Interviewer: How does a binder cover a surface where exposed nonpolar side chains lie among positive charges? That is the problem at this site on small ribosomal subunit protein uS11.

The target sequence is: MARKTNTRKKRVKKNIEAGIAHIRSTFNNTIVTLTDTHGNALSWSSAGALGFRGSRKSTPFAAQMAAEAASKVAMEHGLKTLEVTVKGPGAGREAAIRALQAAGLEVTAIRDVTPVPHNGCRPPKRRRV

The starting minibinder, 75 residues long, is: ESMKEFAKEAFKMGVKRVEEYGPEALKKFLEENADVIKEFFKAVKGGDKEKTIEAFMDLMEALDNFVDEYIYENQ

Co-folded model of the target and the binder:
Amino acid sequence: MARKTNTRKKRVKKNIEAGIAHIRSTFNNTIVTLTDTHGNALSWSSAGALGFRGSRKSTPFAAQMAAEAASKVAMEHGLKTLEVTVKGPGAGREAAIRALQAAGLEVTAIRDVTPVPHNGCRPPKRRRV
Amino acid sequence: ESMKEFAKEAFKMGVKRVEEYGPEALKKFLEENADVIKEFFKAVKGGDKEKTIEAFMDLMEALDNFVDEYIYENQ
């Protein structure tokens, strides 16, 4: 019955191996920066930095590669779990998030922080993942 | 602090990508993106880590876009 205890840190809200993924997905690029919970950067990559150019830079595949590259470096520093903050309307943001998960990182929350660009009356809706 | 050093190193590496196309390319990048660069270093100096991350990502986007446009126009 008590083979597994509740004292393990990864079940407590204070996981020190936790970080934040900052995904910027625009119409023509996806940029991924991984930080710890204190905002100290562990790694970054972008579709442009990987050498994707023109229309290939704006693809979900390029976003996947950027997220994978950043995650590999961050995992070498010990990263296990992420909260994801995503900004921008680009097609690659879903692919980047999935690539983080596929690399073995646990995504615990996703926040869309895209600013409203004008005085519209339509409030942004948070979407569950 | 480690975020300031990360930001400076990443900026240097990003600028190096532009320098590969010569000093005219670098001069043009700096002139066309002066505001983004100023906001980046202002955020770094201010110490707000979330603002620094946002400004960094703005700068990296500007850098990637400049390289893409410059190569297309000048090759």

Designer: Every structure and outcome here is a computed prediction, not a measurement. At the start, the binder's first and third helices lie against the target. Binder Phe6, Phe56 and Met60 gather around target Trp44, while acidic side chains along helix 3 pair with target Arg24, Lys57 and Lys87. Each round mutates the best design so far, the parent sequence.

Interviewer: True or false: the G14Q/I71E variant would outperform the starting design.

Designer: True, it is predicted to, and it becomes the parent sequence. On helix 3, Glu71 still rests against target Arg53 and adds a salt bridge that isoleucine cannot make. On helix 1, Gln14 grazes target Trp44, where glycine has no steady contact. The charge pair is a plausible cause, but neither mutation is tested alone.

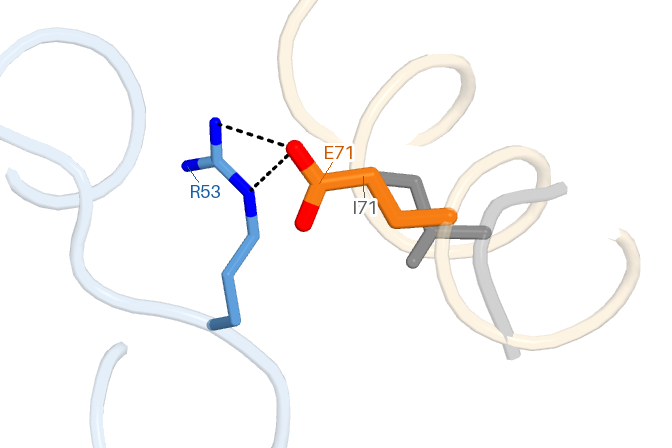
I71E beside target Arg53, with the old side chain gray, the new one orange and target residues blue. Dashes in these pictures mark polar contacts in a single prediction; a bond that most other predictions lack is treated as absent in the text.

Interviewer: True or false: K49S strengthens binding.

Designer: False; predicted binding is essentially unchanged, so Lys49 stays. Serine at this helix 3 position keeps the contact with target Gly39 but loses the hydrogen bond to target Asn40, suggesting that lysine's bond contributes little.

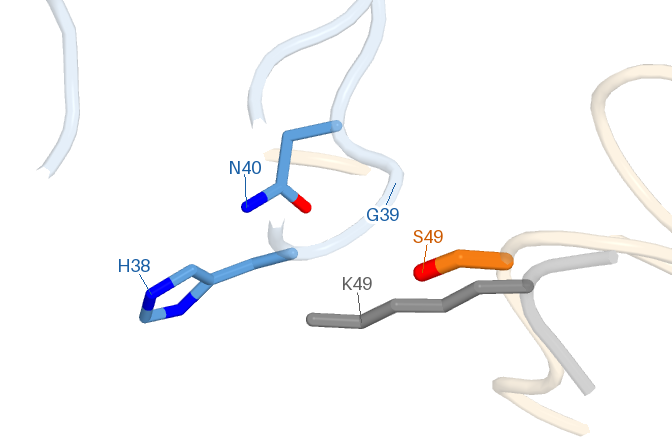
K49S beside target His38, Gly39 and Asn40.

Interviewer: Is S2N likely to hurt the interaction?

Designer: No, it is expected to stay about the same, and Ser2 remains. This loop serine only brushes target Asn40, and asparagine finds no lasting partner, so little seems to be at stake.

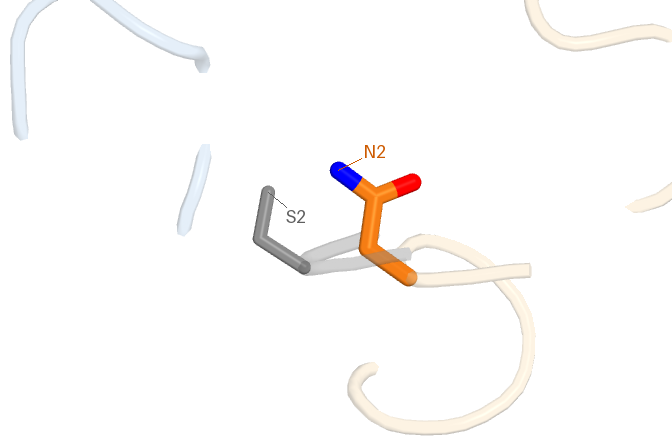
S2N, with the old binder laid onto the new pose and no target residue close enough to draw.

Interviewer: Would the E1D variant outperform the parent sequence?

Designer: Yes, in the prediction, and Asp1 is carried forward. Neither acid holds a contact with the target from this terminal loop, so the contacts don't explain the gain.

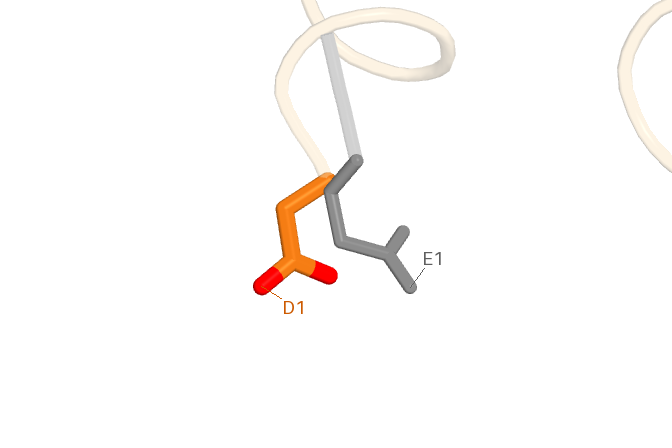
E1D, with no target residue close enough to draw.

Interviewer: True or false: N65D strengthens binding.

Designer: True, predicted binding improves, and Asp65 is kept. Asn65, on helix 3, only skims target Lys57. Aspartate forms a salt bridge with that lysine and a hydrogen bond to target Asn28. The two side chains are nearly the same size, so the added charge is the likely reason.

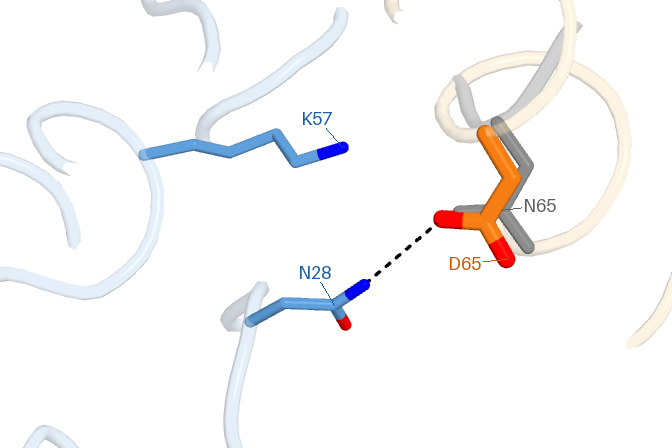
N65D beside target Asn28 and Lys57.

Interviewer: Is K49N/E61F/L63I likely to hurt?

Designer: No, it is predicted to help, and all three helix 3 mutations join the parent sequence. Glu61 pairs with target Arg24 and touches Ile31. Phe61 gives up the salt bridge but spreads across target Arg24, Thr26, Asn29, Thr30 and Ile31. Asn49 keeps a hydrogen bond to target Asn40 and adds one to the His38 backbone, while position 63 stays off the interface. Even polar side chains offer carbon surface to a ring, which may favor Phe61, though its share isn't isolated.

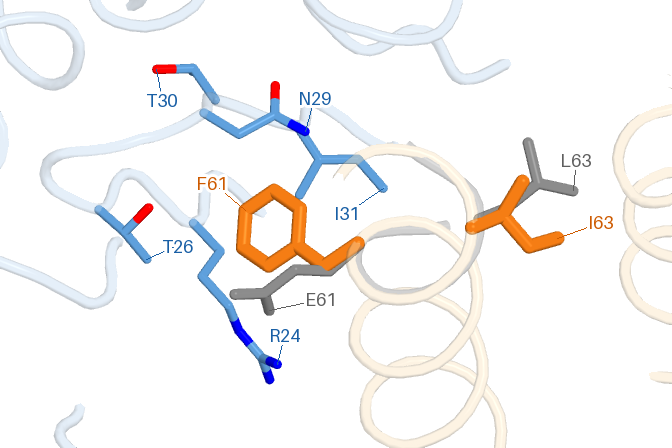
E61F and L63I, with target Arg24, Thr26, Asn29, Thr30 and Ile31.

Interviewer: True or false: the D1L/F6R/F56L variant would outperform the parent sequence.

Designer: False, it is predicted to fall far short and is dropped. Phe6, on helix 1, covers target Ala41, Ser43 and Trp44, whereas arginine only grazes Ala41. On helix 3, Leu56 loses phenylalanine's contact with target Trp44. Position 1 has no steady contact either way. Taking both rings away from the tryptophan probably does the damage.

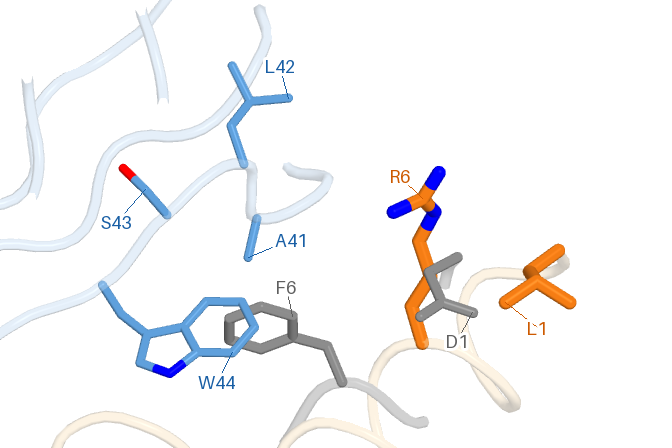
F6R and D1L, with target Ala41, Leu42, Ser43 and Trp44.

Interviewer: Does D1K/F56L strengthen binding?

Designer: No, modelled binding gets much weaker, and neither mutation is kept. Leu56 again fails to hold target Trp44, and binder Gln14 loses its packing there too. Lys1 makes no steady contact, but position 1 has mattered without one, so the charge reversal may share the blame.

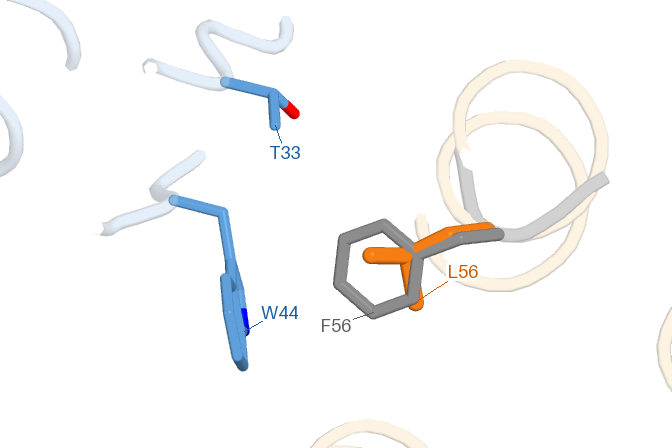
F56L beside target Thr33 and Trp44.

Interviewer: Is F56Q alone likely to hurt?

Designer: Yes, the predicted loss is large, so Phe56 stays. Glutamine hardly reaches target Trp44, against which phenylalanine sits steadily. This mutation isolates the position, and it suggests that a polar amide cannot replace a broad nonpolar ring against tryptophan.

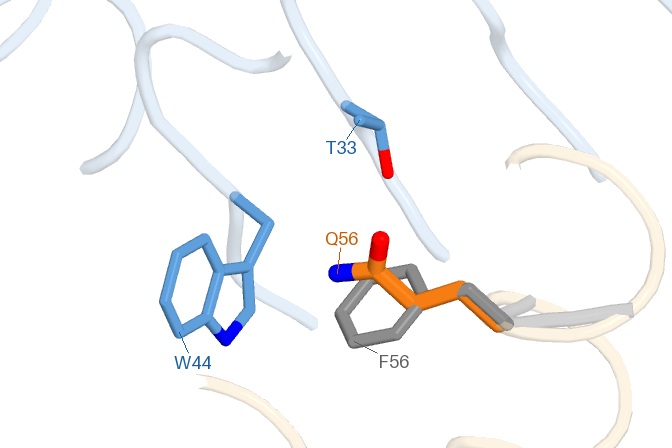
F56Q beside target Thr33 and Trp44.

Interviewer: Would the D1M/D68E variant beat the parent sequence?

Designer: No, it is expected to underperform and is set aside. On helix 3, Glu68 keeps aspartate's salt bridge to target Lys57 and hydrogen bond to the Gly54 backbone, but no longer packs against that lysine. Met1 newly brushes target Asn40 and Ala41. Either the longer acid or the loss of Asp1 could be responsible.

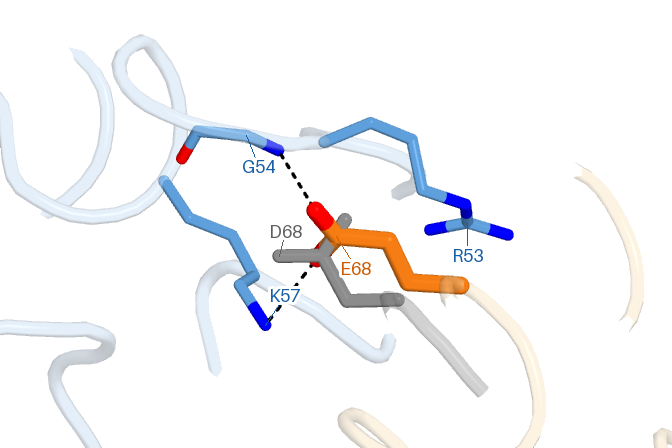
D68E beside target Arg53, Gly54 and Lys57.

Interviewer: True or false: M3L/F56M strengthens binding.

Designer: False; predicted binding is far weaker, and the parent sequence stands. On helix 1, Leu3 trades methionine's packing against target Ala41 for glancing contacts with Gly39, Asn40 and Ala41. Met56 loses target Trp44. Alongside the earlier replacements at 56, this suggests that being nonpolar is not enough there.

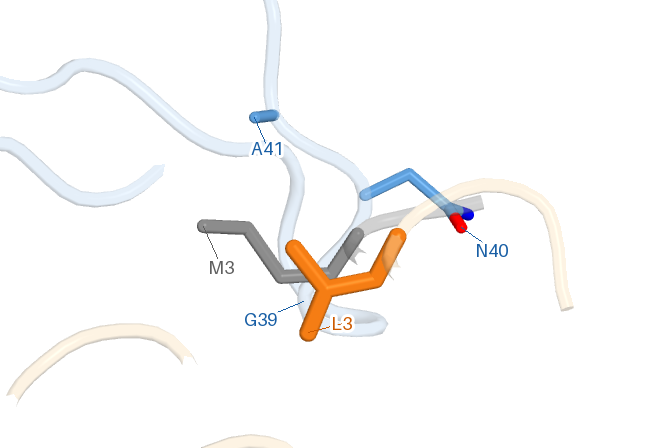
M3L beside target Gly39, Asn40 and Ala41.

Interviewer: Is M3F likely to hurt the interaction?

Designer: No, the prediction is about the same, and Met3 stays. Phenylalanine keeps the contact with target Ala41 and extends to Thr33 and Thr35, so touching more surface does not automatically help.

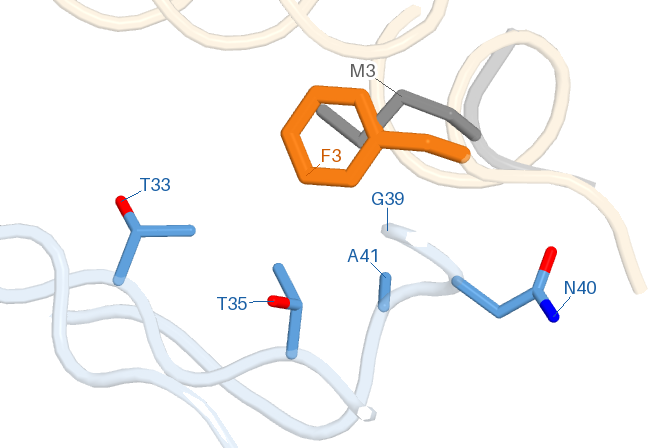
M3F beside target Thr33, Thr35, Gly39, Asn40 and Ala41.

Interviewer: True or false: the F6S variant would outperform the parent sequence.

Designer: False, it is predicted to do far worse, so Phe6 stays. Serine loses target Ser43 and Trp44 and scarcely meets Ala41, which binder Met3 also lets go. A small polar side chain presumably leaves this patch of target strand uncovered.

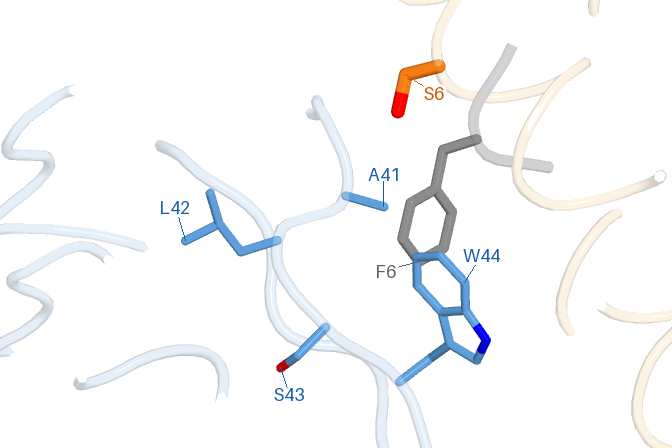
F6S beside target Ala41, Leu42, Ser43 and Trp44.

Interviewer: Does I37F/D68E/E71V strengthen binding?

Designer: No, computed binding weakens sharply, and all three are dropped. Val71 loses both the packing and the salt bridge with target Arg53, and Glu68 again loses packing against target Lys57. Position 37, on helix 2, has no steady target contact before or after, though a bulkier residue might disturb the binder's fold. The missing charge pair is only one candidate cause.

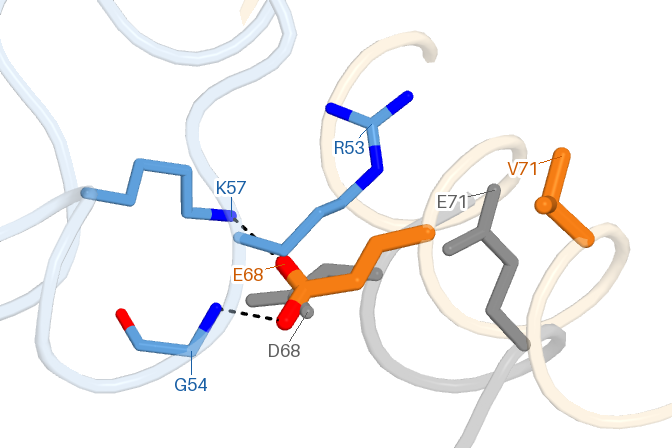
D68E and E71V beside target Arg53, Gly54 and Lys57.

Interviewer: Is M3Y/E54D likely to hurt?

Designer: Yes, it is predicted to hurt and is not kept. Glu54, on helix 3, bridges target Arg24 and Lys87, while the shorter aspartate reaches only Arg24. Tyr3 adds target Thr33 and Thr35, as phenylalanine does harmlessly, so suspicion falls on the lost salt bridge.

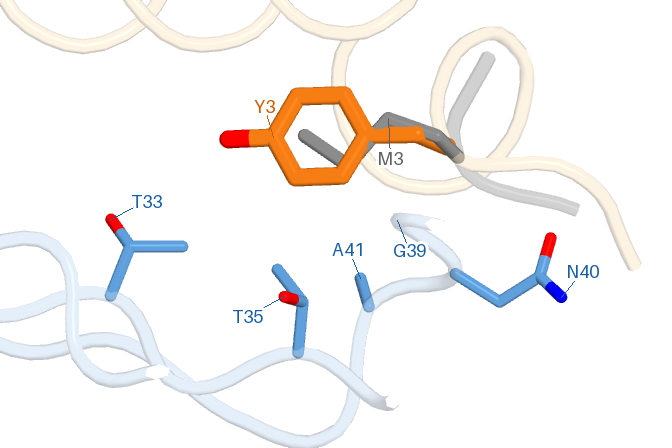
M3Y beside target Thr33, Thr35, Gly39, Asn40 and Ala41.

Interviewer: Would the N49R/M60L/F61A variant outperform the parent sequence?

Designer: No, it is expected to trail by a wide margin and is discarded. Ala61 reduces phenylalanine's broad footprint to a light touch on target Ile31. Arg49 loses the hydrogen bond to target Asn40, while Leu60, on helix 3, keeps methionine's contacts with target Ile31 and Trp44. Losing the ring seems the likeliest cause, although the mutations aren't separated.

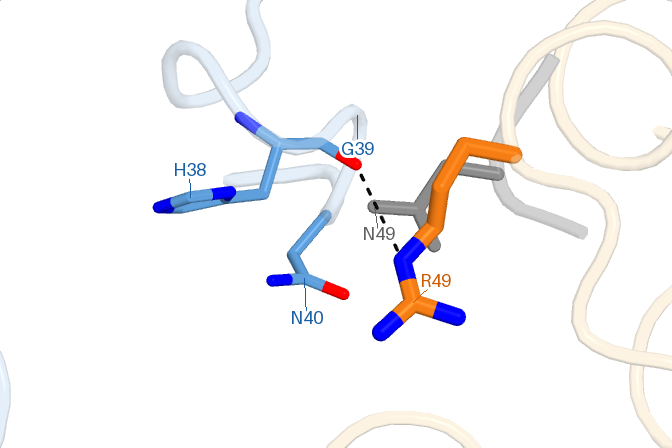
N49R beside target His38, Gly39 and Asn40, with the old binder laid onto the new pose.

Interviewer: True or false: M3Y/R17Q/M60S strengthens binding.

Designer: False; predicted binding is much weaker, and nothing carries forward. The variant cannot be placed reliably on the target, so its contacts are unknown. In the parent sequence, Met3 touches target Ala41, Arg17 on helix 1 hydrogen-bonds to the backbone of target Gly48, and Met60 spans target Ile31 and Trp44. Serine at 60 might leave a hole in that nonpolar center.

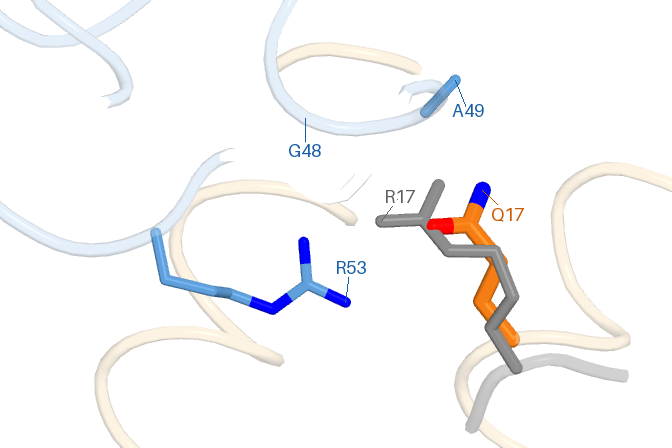
R17Q beside target Gly48, Ala49 and Arg53, with the variant laid onto the earlier design's pose.

Interviewer: Is R17Q/I53N likely to hurt?

Designer: Yes, the modelled interaction weakens, and the parent sequence is unchanged. Gln17 replaces a close approach of like charges with a hydrogen bond to target Arg53, but loses the bond to Gly48. On helix 3, Asn53 swaps isoleucine's packing against target His22 and Gly39 for a hydrogen bond to Thr33. The new bonds apparently don't repay what is lost.

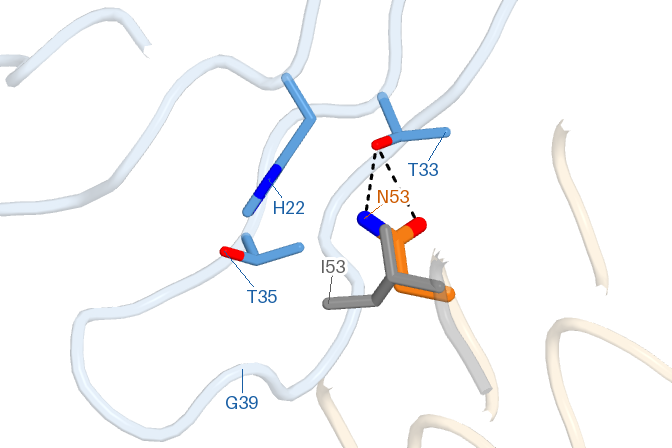
I53N beside target His22, Thr33, Thr35 and Gly39.

Interviewer: True or false: the S2Y/R17A variant would outperform the parent sequence.

Designer: False, it is predicted to do far worse and is dropped. Tyr2 goes beyond serine's light touch, lying against target Asn40 and Ala41 and hydrogen-bonding to the latter's backbone. Ala17 loses the bond to target Gly48. Every variant lacking Arg17 fares worse, which suggests that bond matters, though each carries other mutations.

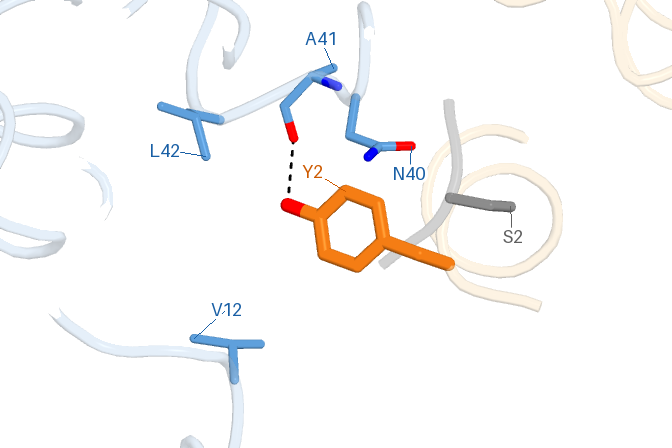
S2Y beside target Val12, Asn40, Ala41 and Leu42.

Interviewer: Which design comes out best overall?

Designer: The one carrying E1D/G14Q/K49N/E61F/L63I/N65D/I71E. It is predicted to bind far better than the start, with a confidently modelled interface.

Its sequence is: DSMKEFAKEAFKMQVKRVEEYGPEALKKFLEENADVIKEFFKAVKGGDNEKTIEAFMDLMFAIDDFVDEYEYENQ

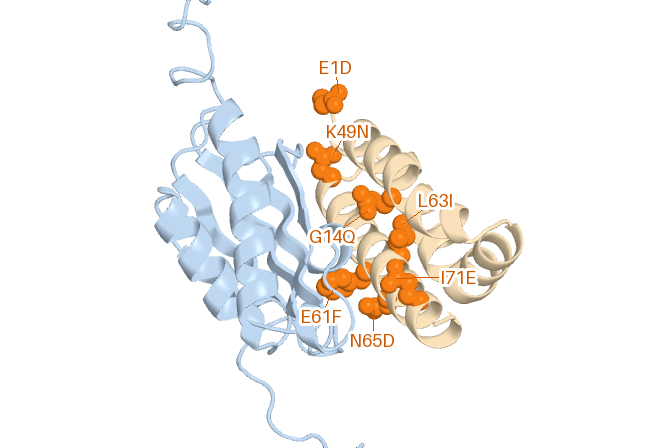
The whole final complex, with the target pale blue, the binder pale orange and side chains that differ from the start as orange spheres.

Interviewer: What does this target want from a binder?

Designer: The predictions favor a nonpolar center with acids around it. The clearest case is for phenylalanine at binder positions 6 and 56, against target Trp44, since a single replacement of either is very costly. Binder Met57, Met60 and Phe61 extend that cover over target Ile31, although position 57 is untested and the other two change only alongside other mutations.

Along helix 3, they favor acids that reach the target's positive charges: binder Glu54 and Asp58 at target Arg24, with Glu54 also reaching Lys87; binder Asp65 and Asp68 at target Lys57; and binder Glu71 at target Arg53. Of these, only Asp65 has its benefit isolated. Binder Arg17 and Asn49 add hydrogen bonds to the target's backbone, and Asp1 is preferred to glutamate for no visible reason.

The predictions argue against putting small or polar side chains in the center, replacing the ring at 56 even with leucine or methionine, and treating aspartate and glutamate as interchangeable. Extra contacts from binder positions 2 and 3 bring no predicted gain in the variants tried.